One serine marks this site: it sits in the Asp-Ser-Leu motif through which carrier proteins receive their phosphopantetheine arm. The target is a phosphopantetheine attachment site from Bacteroidales, and the binder is a 125-residue nanobody. Every structure and outcome here comes from computer prediction, and none has been measured.

Target: MEELKKKLEDILDVETVNDEDVLEEFDYWDSLAILSIISMASESYKKTFKAADIRECKTIGDLCKLILN

Starting nanobody: QVQLVESGGGSVQAGGSLRLSCAASGYTSSIGPLGWFRQAPGKEREGVAALLKANGITYYADSVKGRFTVSLDNAKNTVYLQMNSLKPEDTALYYCAAVTAVPVSPDEIVYKRYWGQGTQVTVSA

Predicted structure:
Amino acid sequence: MEELKKKLEDILDVETVNDEDVLEEFDYWDSLAILSIISMASESYKKTFKAADIRECKTIGDLCKLILN
Amino acid sequence: QVQLVESGGGSVQAGGSLRLSCAASGYTSSIGPLGWFRQAPGKEREGVAALLKANGITYYADSVKGRFTVSLDNAKNTVYLQMNSLKPEDTALYYCAAVTAVPVSPDEIVYKRYWGQGTQVTVSA
Repeated sequence: MEELKKKLEDILDVETVNDEDVLEEFDYWDSLAILSIISMASESYKKTFKAADIRECKTIGDLCKLILN
Repeated sequence: QVQLVESGGGSVQAGGSLRLSCAASGYTSSIGPLGWFRQAPGKEREGVAALLKANGITYYADSVKGRFTVSLDNAKNTVYLQMNSLKPEDTALYYCAAVTAVPVSPDEIVYKRYWGQGTQVTVSA
């Protein structure tokens, strides 16, 4: 969990993320962030996602549950 | 130091075509996603097209689908944006962006986003 959040902080260019944070409110939440998350999930967690899977998440908590499940 | 250099901008009449290039240099790690963004005067910057090298996933904004094509030359680390059937509303400053994956230890990767300085595209009616 903490390692995943650290990678998300890098991708979104923020110091801290919390489970309740709304993804669309991050300045860097865009297509490049979504592609970065897909790449990171494959590389570090061996999970394959489509862009739609990532876009369906609303919060950081949702995204973490998706990747770690 | 990572640098992104855009080229290929210019002026063209509506219906015309342009090809933008973005050469990436100065990195020692894998390049992840690459993309094109644009910003028209008085508007927010918007994503236009993006590509994930590893699995070939592409993204296009609805306003450019069928007209623009993003591609990558792996040997040159250069991403292209082929813009066809240009419209006056495509007038903007076009930016290249890239995300690098930097290994800081055997099991830890850091992600960084880099931006180019932009190249102007002007489409006359």

Residues are numbered sequentially along each chain, not by an antibody scheme. Mutations are always in the nanobody. Each mutant is made from and compared with the reference, the best design so far, initially the starting nanobody.

What happens when Arg113, in CDR3, becomes Asn?

Result: Predicted binding is far weaker. Arg113 lies against the target's Tyr28 and Leu32 and forms a salt bridge with its Asp30. The mutant has no reliable pose, plausibly because short, neutral Asn cannot replace that ion pair.

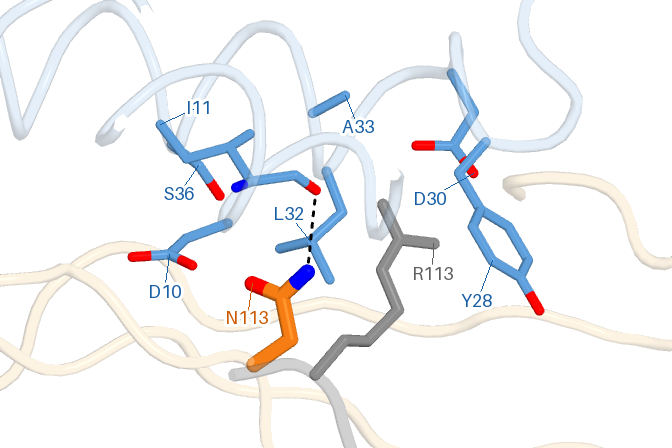
Arg113 to Asn near target Tyr28, Asp30 and Leu32, with the old side chain gray, the new one orange and target residues blue. Dashes in these pictures mark polar contacts in a single prediction; a bond that most other predictions lack is treated as absent in the text.

How do Leu52 to Trp in CDR2 and Glu108 to Tyr in CDR3 fare together?

Result: The mutant scores below the reference. Leu52 touches target Leu35 and Ser39, and Glu108 pairs with target Lys6. With no trustworthy pose, either the bulk of Trp or the missing charge could be responsible.

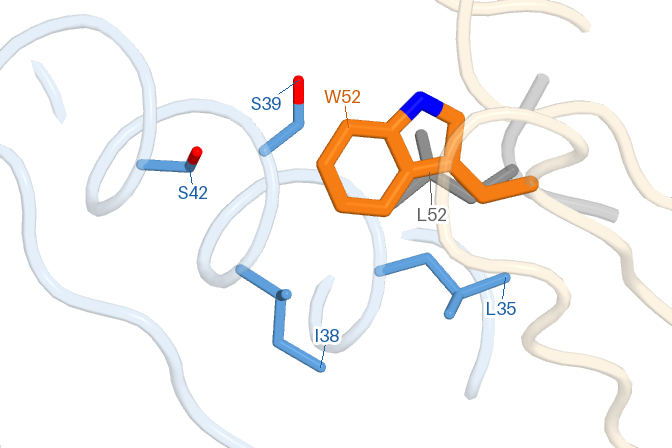
Leu52 to Trp beside target Leu35, Ile38 and Ser39.

What about Tyr111 to Ser with Arg113 to Lys, both in CDR3?

Result: The pair is predicted to weaken binding, and the mutant's placement is uncertain. Tyr111 covers target Lys7, Asp10, Ile11 and Met40, a span too wide for Ser. Lys keeps the charge of Arg but offers fewer hydrogen bonds. Either change may contribute.

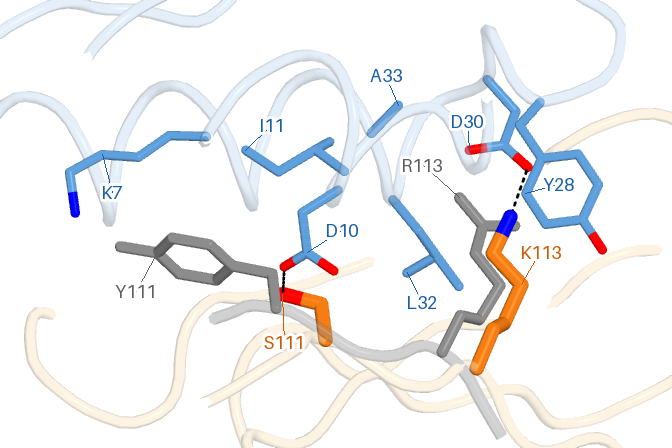
Tyr111 to Ser and Arg113 to Lys, with target Asp10, Ile11, Tyr28 and Asp30.

What does Pro33 to Val do in CDR1?

Result: It brings a predicted gain, and the mutant becomes the reference. Pro touches target Leu35 and Ser36, whereas Val meets Leu32 and Leu35, a nonpolar pair that likely suits its branched side chain. The nanobody's Ala97 and Trp115 also reach target Leu32, and Arg113 hydrogen-bonds to the backbone of target Tyr28, although some contacts with target Leu35 and Lys7 lapse.

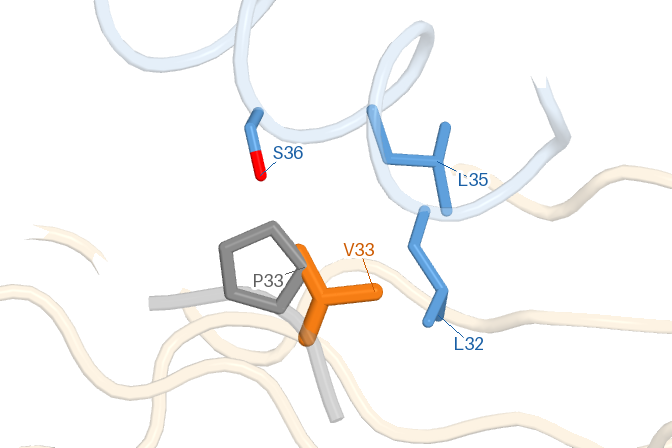
Pro33 to Val beside target Leu32, Leu35 and Ser36.

How does Ala97 to Tyr, at the base of CDR3, compare?

Result: The predicted loss is large. Ala97 rests against target Leu32, where a ring probably lacks room, but the mutant yields no dependable pose to confirm this.

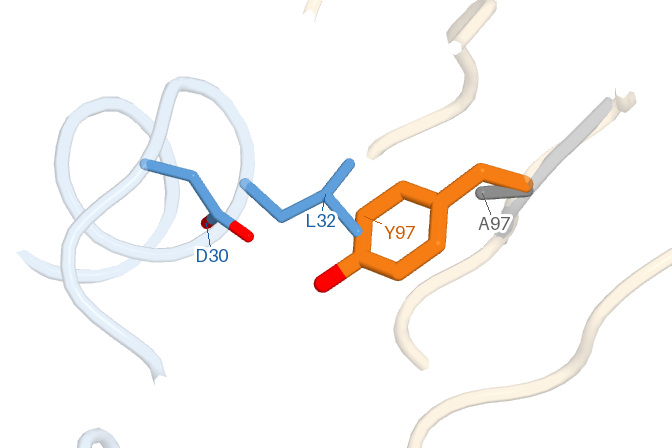
Ala97 to Tyr, laid onto the earlier design's pose, near target Asp30 and Leu32.

What follows from Ala50 to Val with Leu52 to Gln in CDR2?

Result: Predicted binding is about the same, so the reference stays. Ala50 only grazes target Ser31 and Leu35, while Val contacts both, as well as Leu32. Gln52 turns a contact with target Ser39 into a hydrogen bond and adds one to the backbone of Leu35. The nanobody's Ala97 and Trp115 leave target Leu32, which may offset these additions.

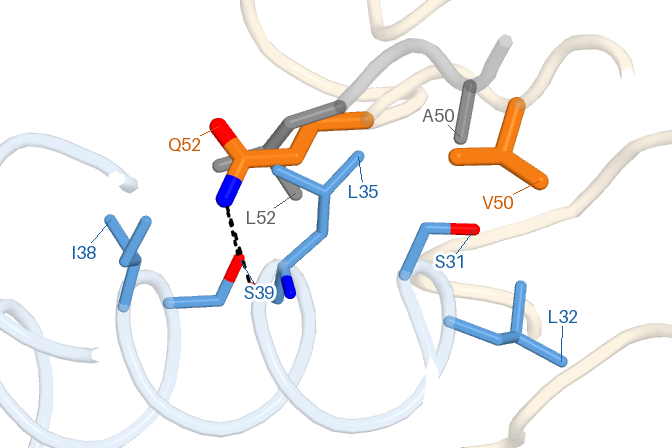
Ala50 to Val and Leu52 to Gln, with target Ser31, Leu32, Leu35 and Ser39.

What is the effect of Tyr111 to Ile?

Result: This mutant scores far below the reference. Ile still touches target Asp10 and Ile11, but loses the contact with Ser36 and the backbone hydrogen bond to Asp10. The nanobody's Ala97 and Trp115 also lose target Leu32. Being nonpolar seems insufficient here without the reach of Tyr.

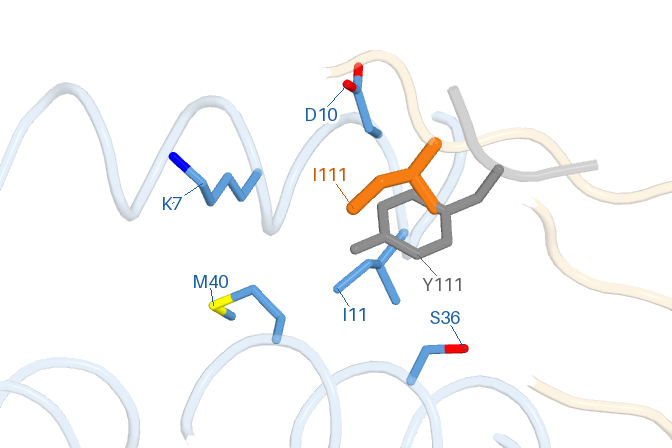
Tyr111 to Ile near target Asp10, Ile11 and Ser36.

How do Tyr59 to Arg in CDR2 and Tyr111 to Trp perform?

Result: Predicted binding is weaker. Tyr59 touches target Ser31 and Arg55; Arg shifts to Leu35 and Ala51 and brings its positive charge close to Arg55. Trp111 extends to target Ser39 and Met40 but lacks the backbone hydrogen bond to Asp10. Repulsion and the missing bond are both plausible causes.

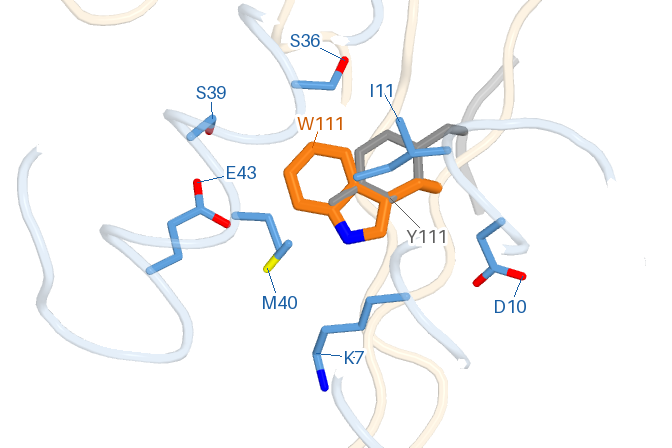
Tyr111 to Trp with target Asp10, Ile11, Ser39 and Met40.

What comes of Leu52 to Gln with Tyr111 to Val?

Result: A large predicted loss follows, with no reliable pose. Leu52 touches target Ser39, and Tyr111 engages target Asp10, Ile11 and Ser36. Since Gln52 is tolerated alongside Val50, and Ile111 alone scores poorly, Val111 is the likelier cause, though it is not isolated.

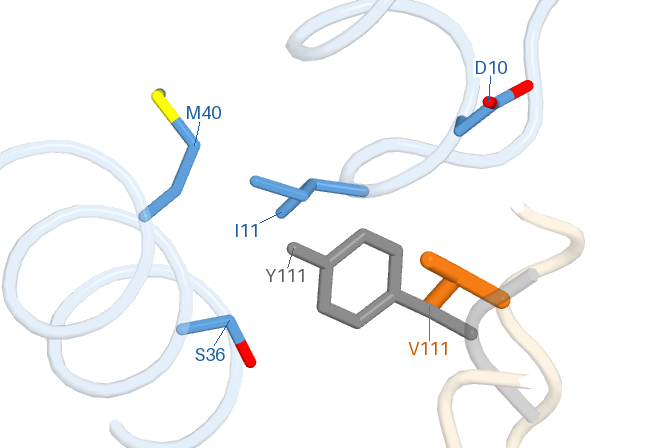
Tyr111 to Val near target Asp10, Ile11 and Ser36.

What if Val33 becomes Phe?

Result: Phe is predicted to weaken binding greatly. Val33 nestles against target Leu32 and Leu35, and the mutant cannot be placed with confidence. Both side chains are hydrophobic, so size or shape is the probable obstacle.

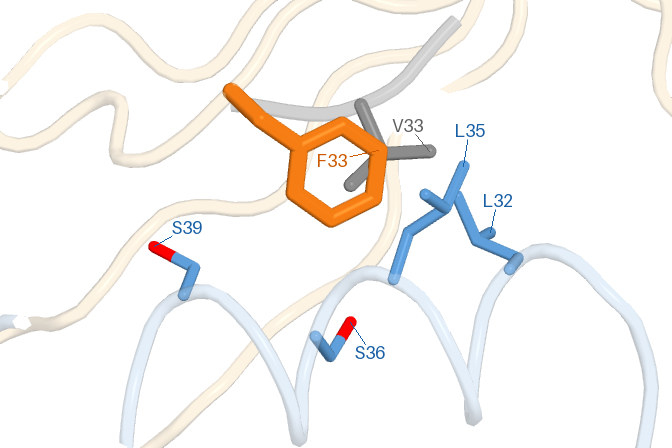
Val33 to Phe beside target Leu32 and Leu35.

How does Ala50 to Tyr fare?

Result: It scores far below the reference, and its pose is uncertain. Ala50 just brushes target Ser31 and Leu35. The gap there appears to admit Val, as seen with Gln52, but not an aromatic ring.

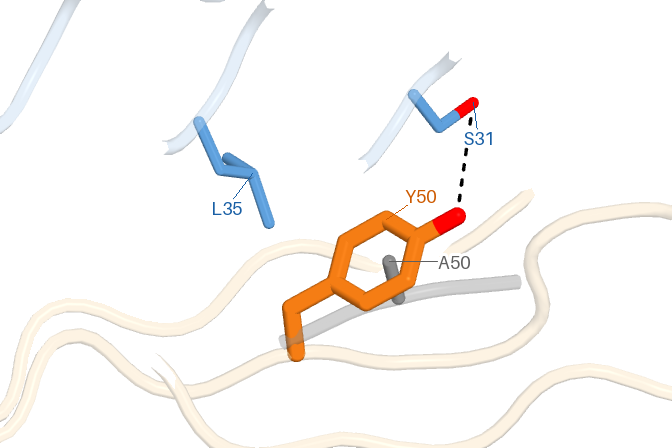
Ala50 to Tyr near target Ser31 and Leu35.

What do Leu52 to Phe and Tyr59 to Phe do together?

Result: Predicted binding is much weaker. Phe52 keeps target Ser39 and adds Leu35, while position 59 moves from target Ser31 and Arg55 to Leu35 and Ala51. The nanobody's Ala97 and Trp115 lose target Leu32. Two rings may crowd target Leu35, but these contacts do not clearly explain so large a drop.

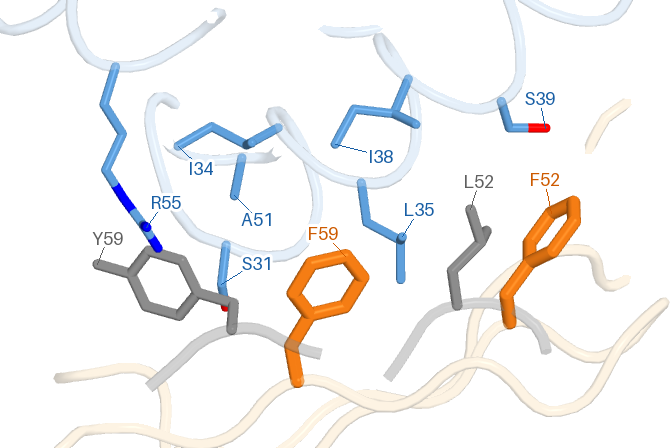
Leu52 to Phe and Tyr59 to Phe, with target Ser31, Leu35, Ser39 and Arg55.

What happens with Arg113 to Thr?

Result: The mutation gives a large predicted loss and no dependable pose. Arg bridges to target Asp30, hydrogen-bonds to the backbone of Tyr28 and lies along Tyr28 and Leu32. Like Asn, Thr presumably lacks the length and charge for this.

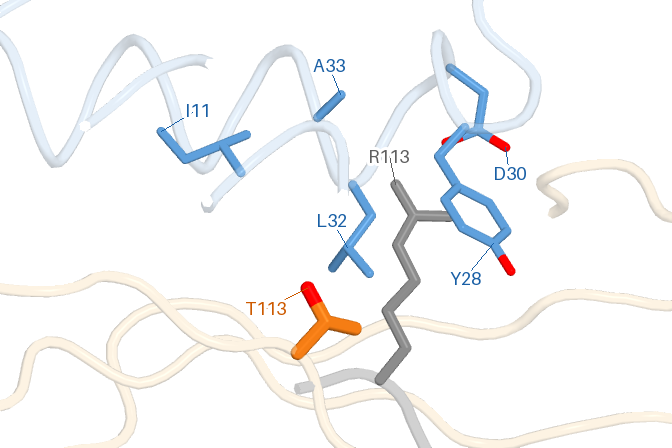
Arg113 to Thr near target Tyr28, Asp30 and Leu32.

How does Ala97 to Val score?

Result: It scores below the reference. Val still touches target Leu32, but the nanobody's Val33 no longer does, and a new backbone hydrogen bond from its Asp107 to target Lys7 does not compensate. Together with Tyr97, this suggests little spare room at this position.

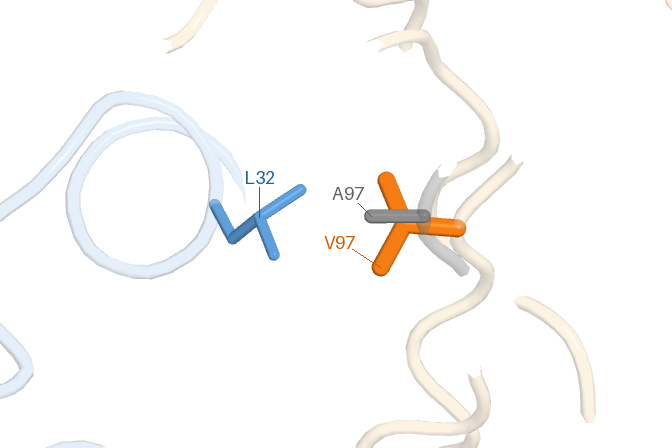
Ala97 to Val beside target Leu32.

What is the outcome of Gly32 to Lys in CDR1 with Leu52 to Ile?

Result: Predicted binding is stronger, and both mutations enter the reference. Gly32 has no steady contact, whereas Lys forms a salt bridge with target Glu43. Ile52 touches target Leu35 and Ile38 as well as Ser39, the only partner of Leu52. The nanobody's Glu108 regains its salt bridge to target Lys6, while Ala97 and Trp115 leave target Leu32. Charge pairing and nonpolar contact may both help, and the credit cannot be divided.

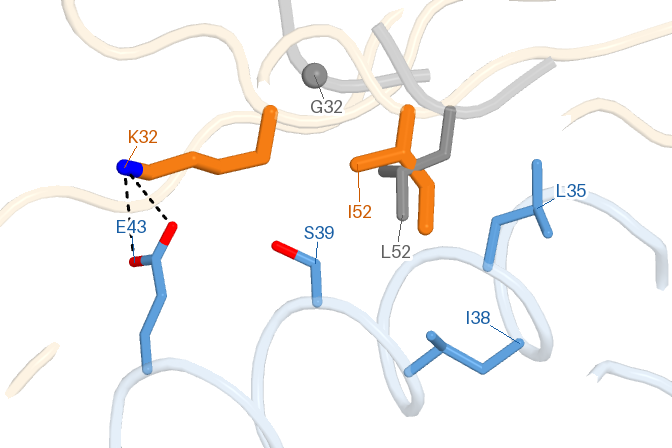
Gly32 to Lys and Leu52 to Ile, with target Leu35, Ile38, Ser39 and Glu43.

What does Val110 to Arg do in CDR3?

Result: Arg is predicted to strengthen binding and is carried forward. Val scarcely reaches target Asp10, while the longer Arg rests against it. A positive charge beside this carboxylate probably explains the gain.

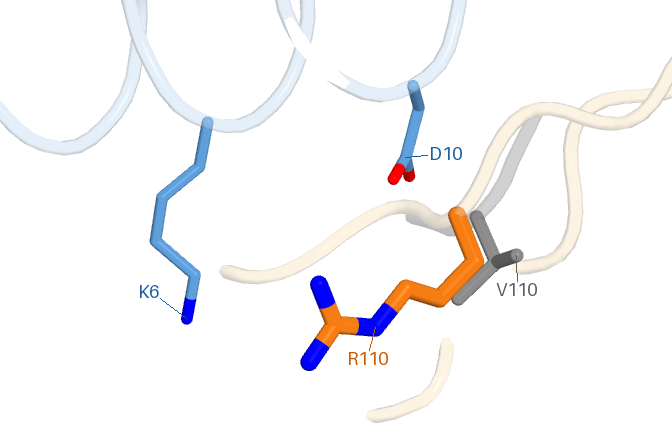
Val110 to Arg near target Lys6 and Asp10.

How do Tyr59 to Thr and, in CDR3, Val99 to Ile compare?

Result: The mutant scores above the reference and replaces it. Thr59 keeps target Leu35 but gives up Ser31. Ile99 keeps target Leu32 and adds Ser36, and the framework's Trp115 settles against target Tyr28, while contacts with target Ser39 and Lys7 lapse elsewhere. A smaller residue at 59 and a slightly larger one at 99 may improve the fit, but neither is tested alone.

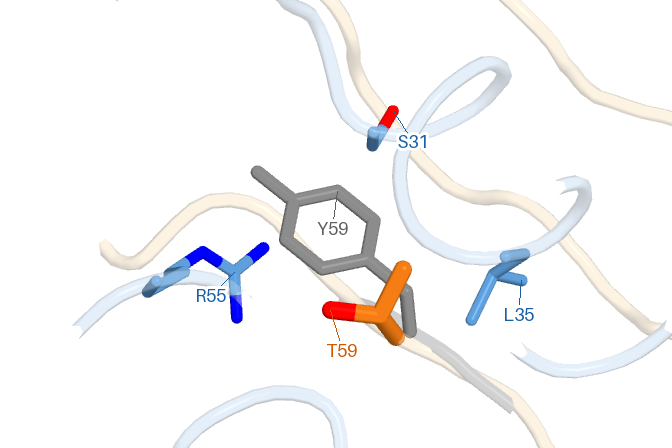
Tyr59 to Thr with target Ser31, Leu35 and Arg55.

What if Arg113 becomes Tyr?

Result: Predicted binding is far weaker. Tyr retains target Tyr28 and Leu32, and adds contact with Ile11 and a hydrogen bond to its backbone. However, the salt bridge to target Asp30 disappears, as does the hydrogen bond from the nanobody's Trp115 to target Tyr28. Extra contact apparently cannot replace what Arg supplies.

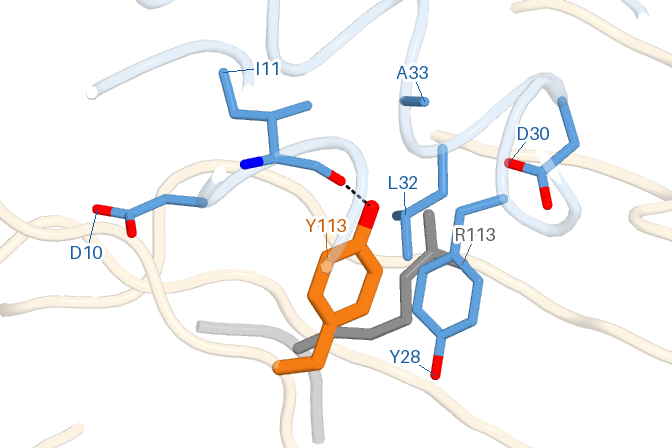
Arg113 to Tyr near target Ile11, Tyr28, Asp30 and Leu32.

What follows from Lys32 to Asn with Ile99 to Glu?

Result: The pair brings a predicted loss. Asn32 trades the salt bridge with target Glu43 for a hydrogen bond to Ser39. Glu99 hydrogen-bonds to target Ser36 but gives up Leu32. The new bonds probably fail to repay a lost ion pair and a lost hydrophobic contact.

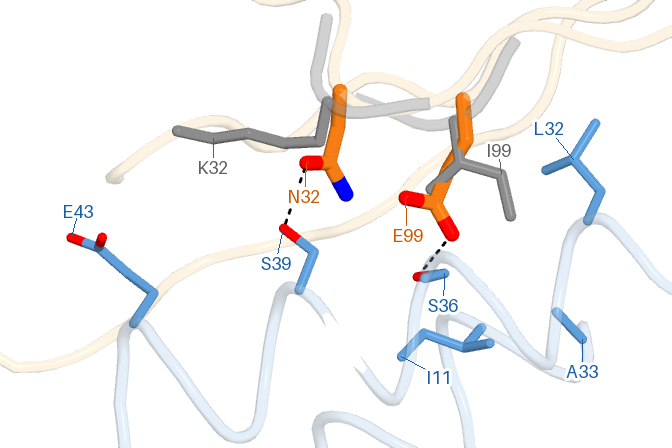
Lys32 to Asn and Ile99 to Glu, with target Leu32, Ser36, Ser39 and Glu43.

The best design overall carries Gly32 to Lys, Pro33 to Val, Leu52 to Ile, Tyr59 to Thr, Val99 to Ile and Val110 to Arg. Its predicted binding is far stronger than that of the starting nanobody, and its interface is modelled with confidence.

Final nanobody: QVQLVESGGGSVQAGGSLRLSCAASGYTSSIKVLGWFRQAPGKEREGVAALIKANGITTYADSVKGRFTVSLDNAKNTVYLQMNSLKPEDTALYYCAAITAVPVSPDEIRYKRYWGQGTQVTVSA

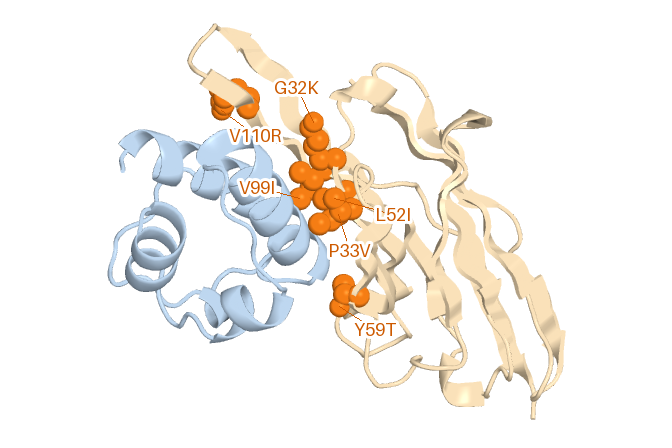
The whole final complex, with the target pale blue, the nanobody pale orange and side chains that differ from the start as orange spheres.

The predictions favor a snug, mostly nonpolar fit around the target's Leu32 and Leu35. The nanobody provides it with branched Val33, Ile52, Thr59 and Ile99, alongside the framework's Phe37, while Ala97 stays small. Around this center, they favor long, positive side chains facing the target's acids: Arg113 to Asp30, Arg110 to Asp10 and Lys32 to Glu43, each a salt bridge in the final model. The nanobody's Tyr111 spans target Lys7, Asp10, Ile11 and Met40, and its Trp115 hydrogen-bonds to target Tyr28.

The predictions argue against replacing the nanobody's Arg113 or Tyr111, enlarging its Ala97, or putting aromatic rings at its positions 33 and 50. On the less certain evidence of paired mutations, they also disfavor a ring at nanobody position 52, an acid at 99 and a positive charge near the target's Arg55.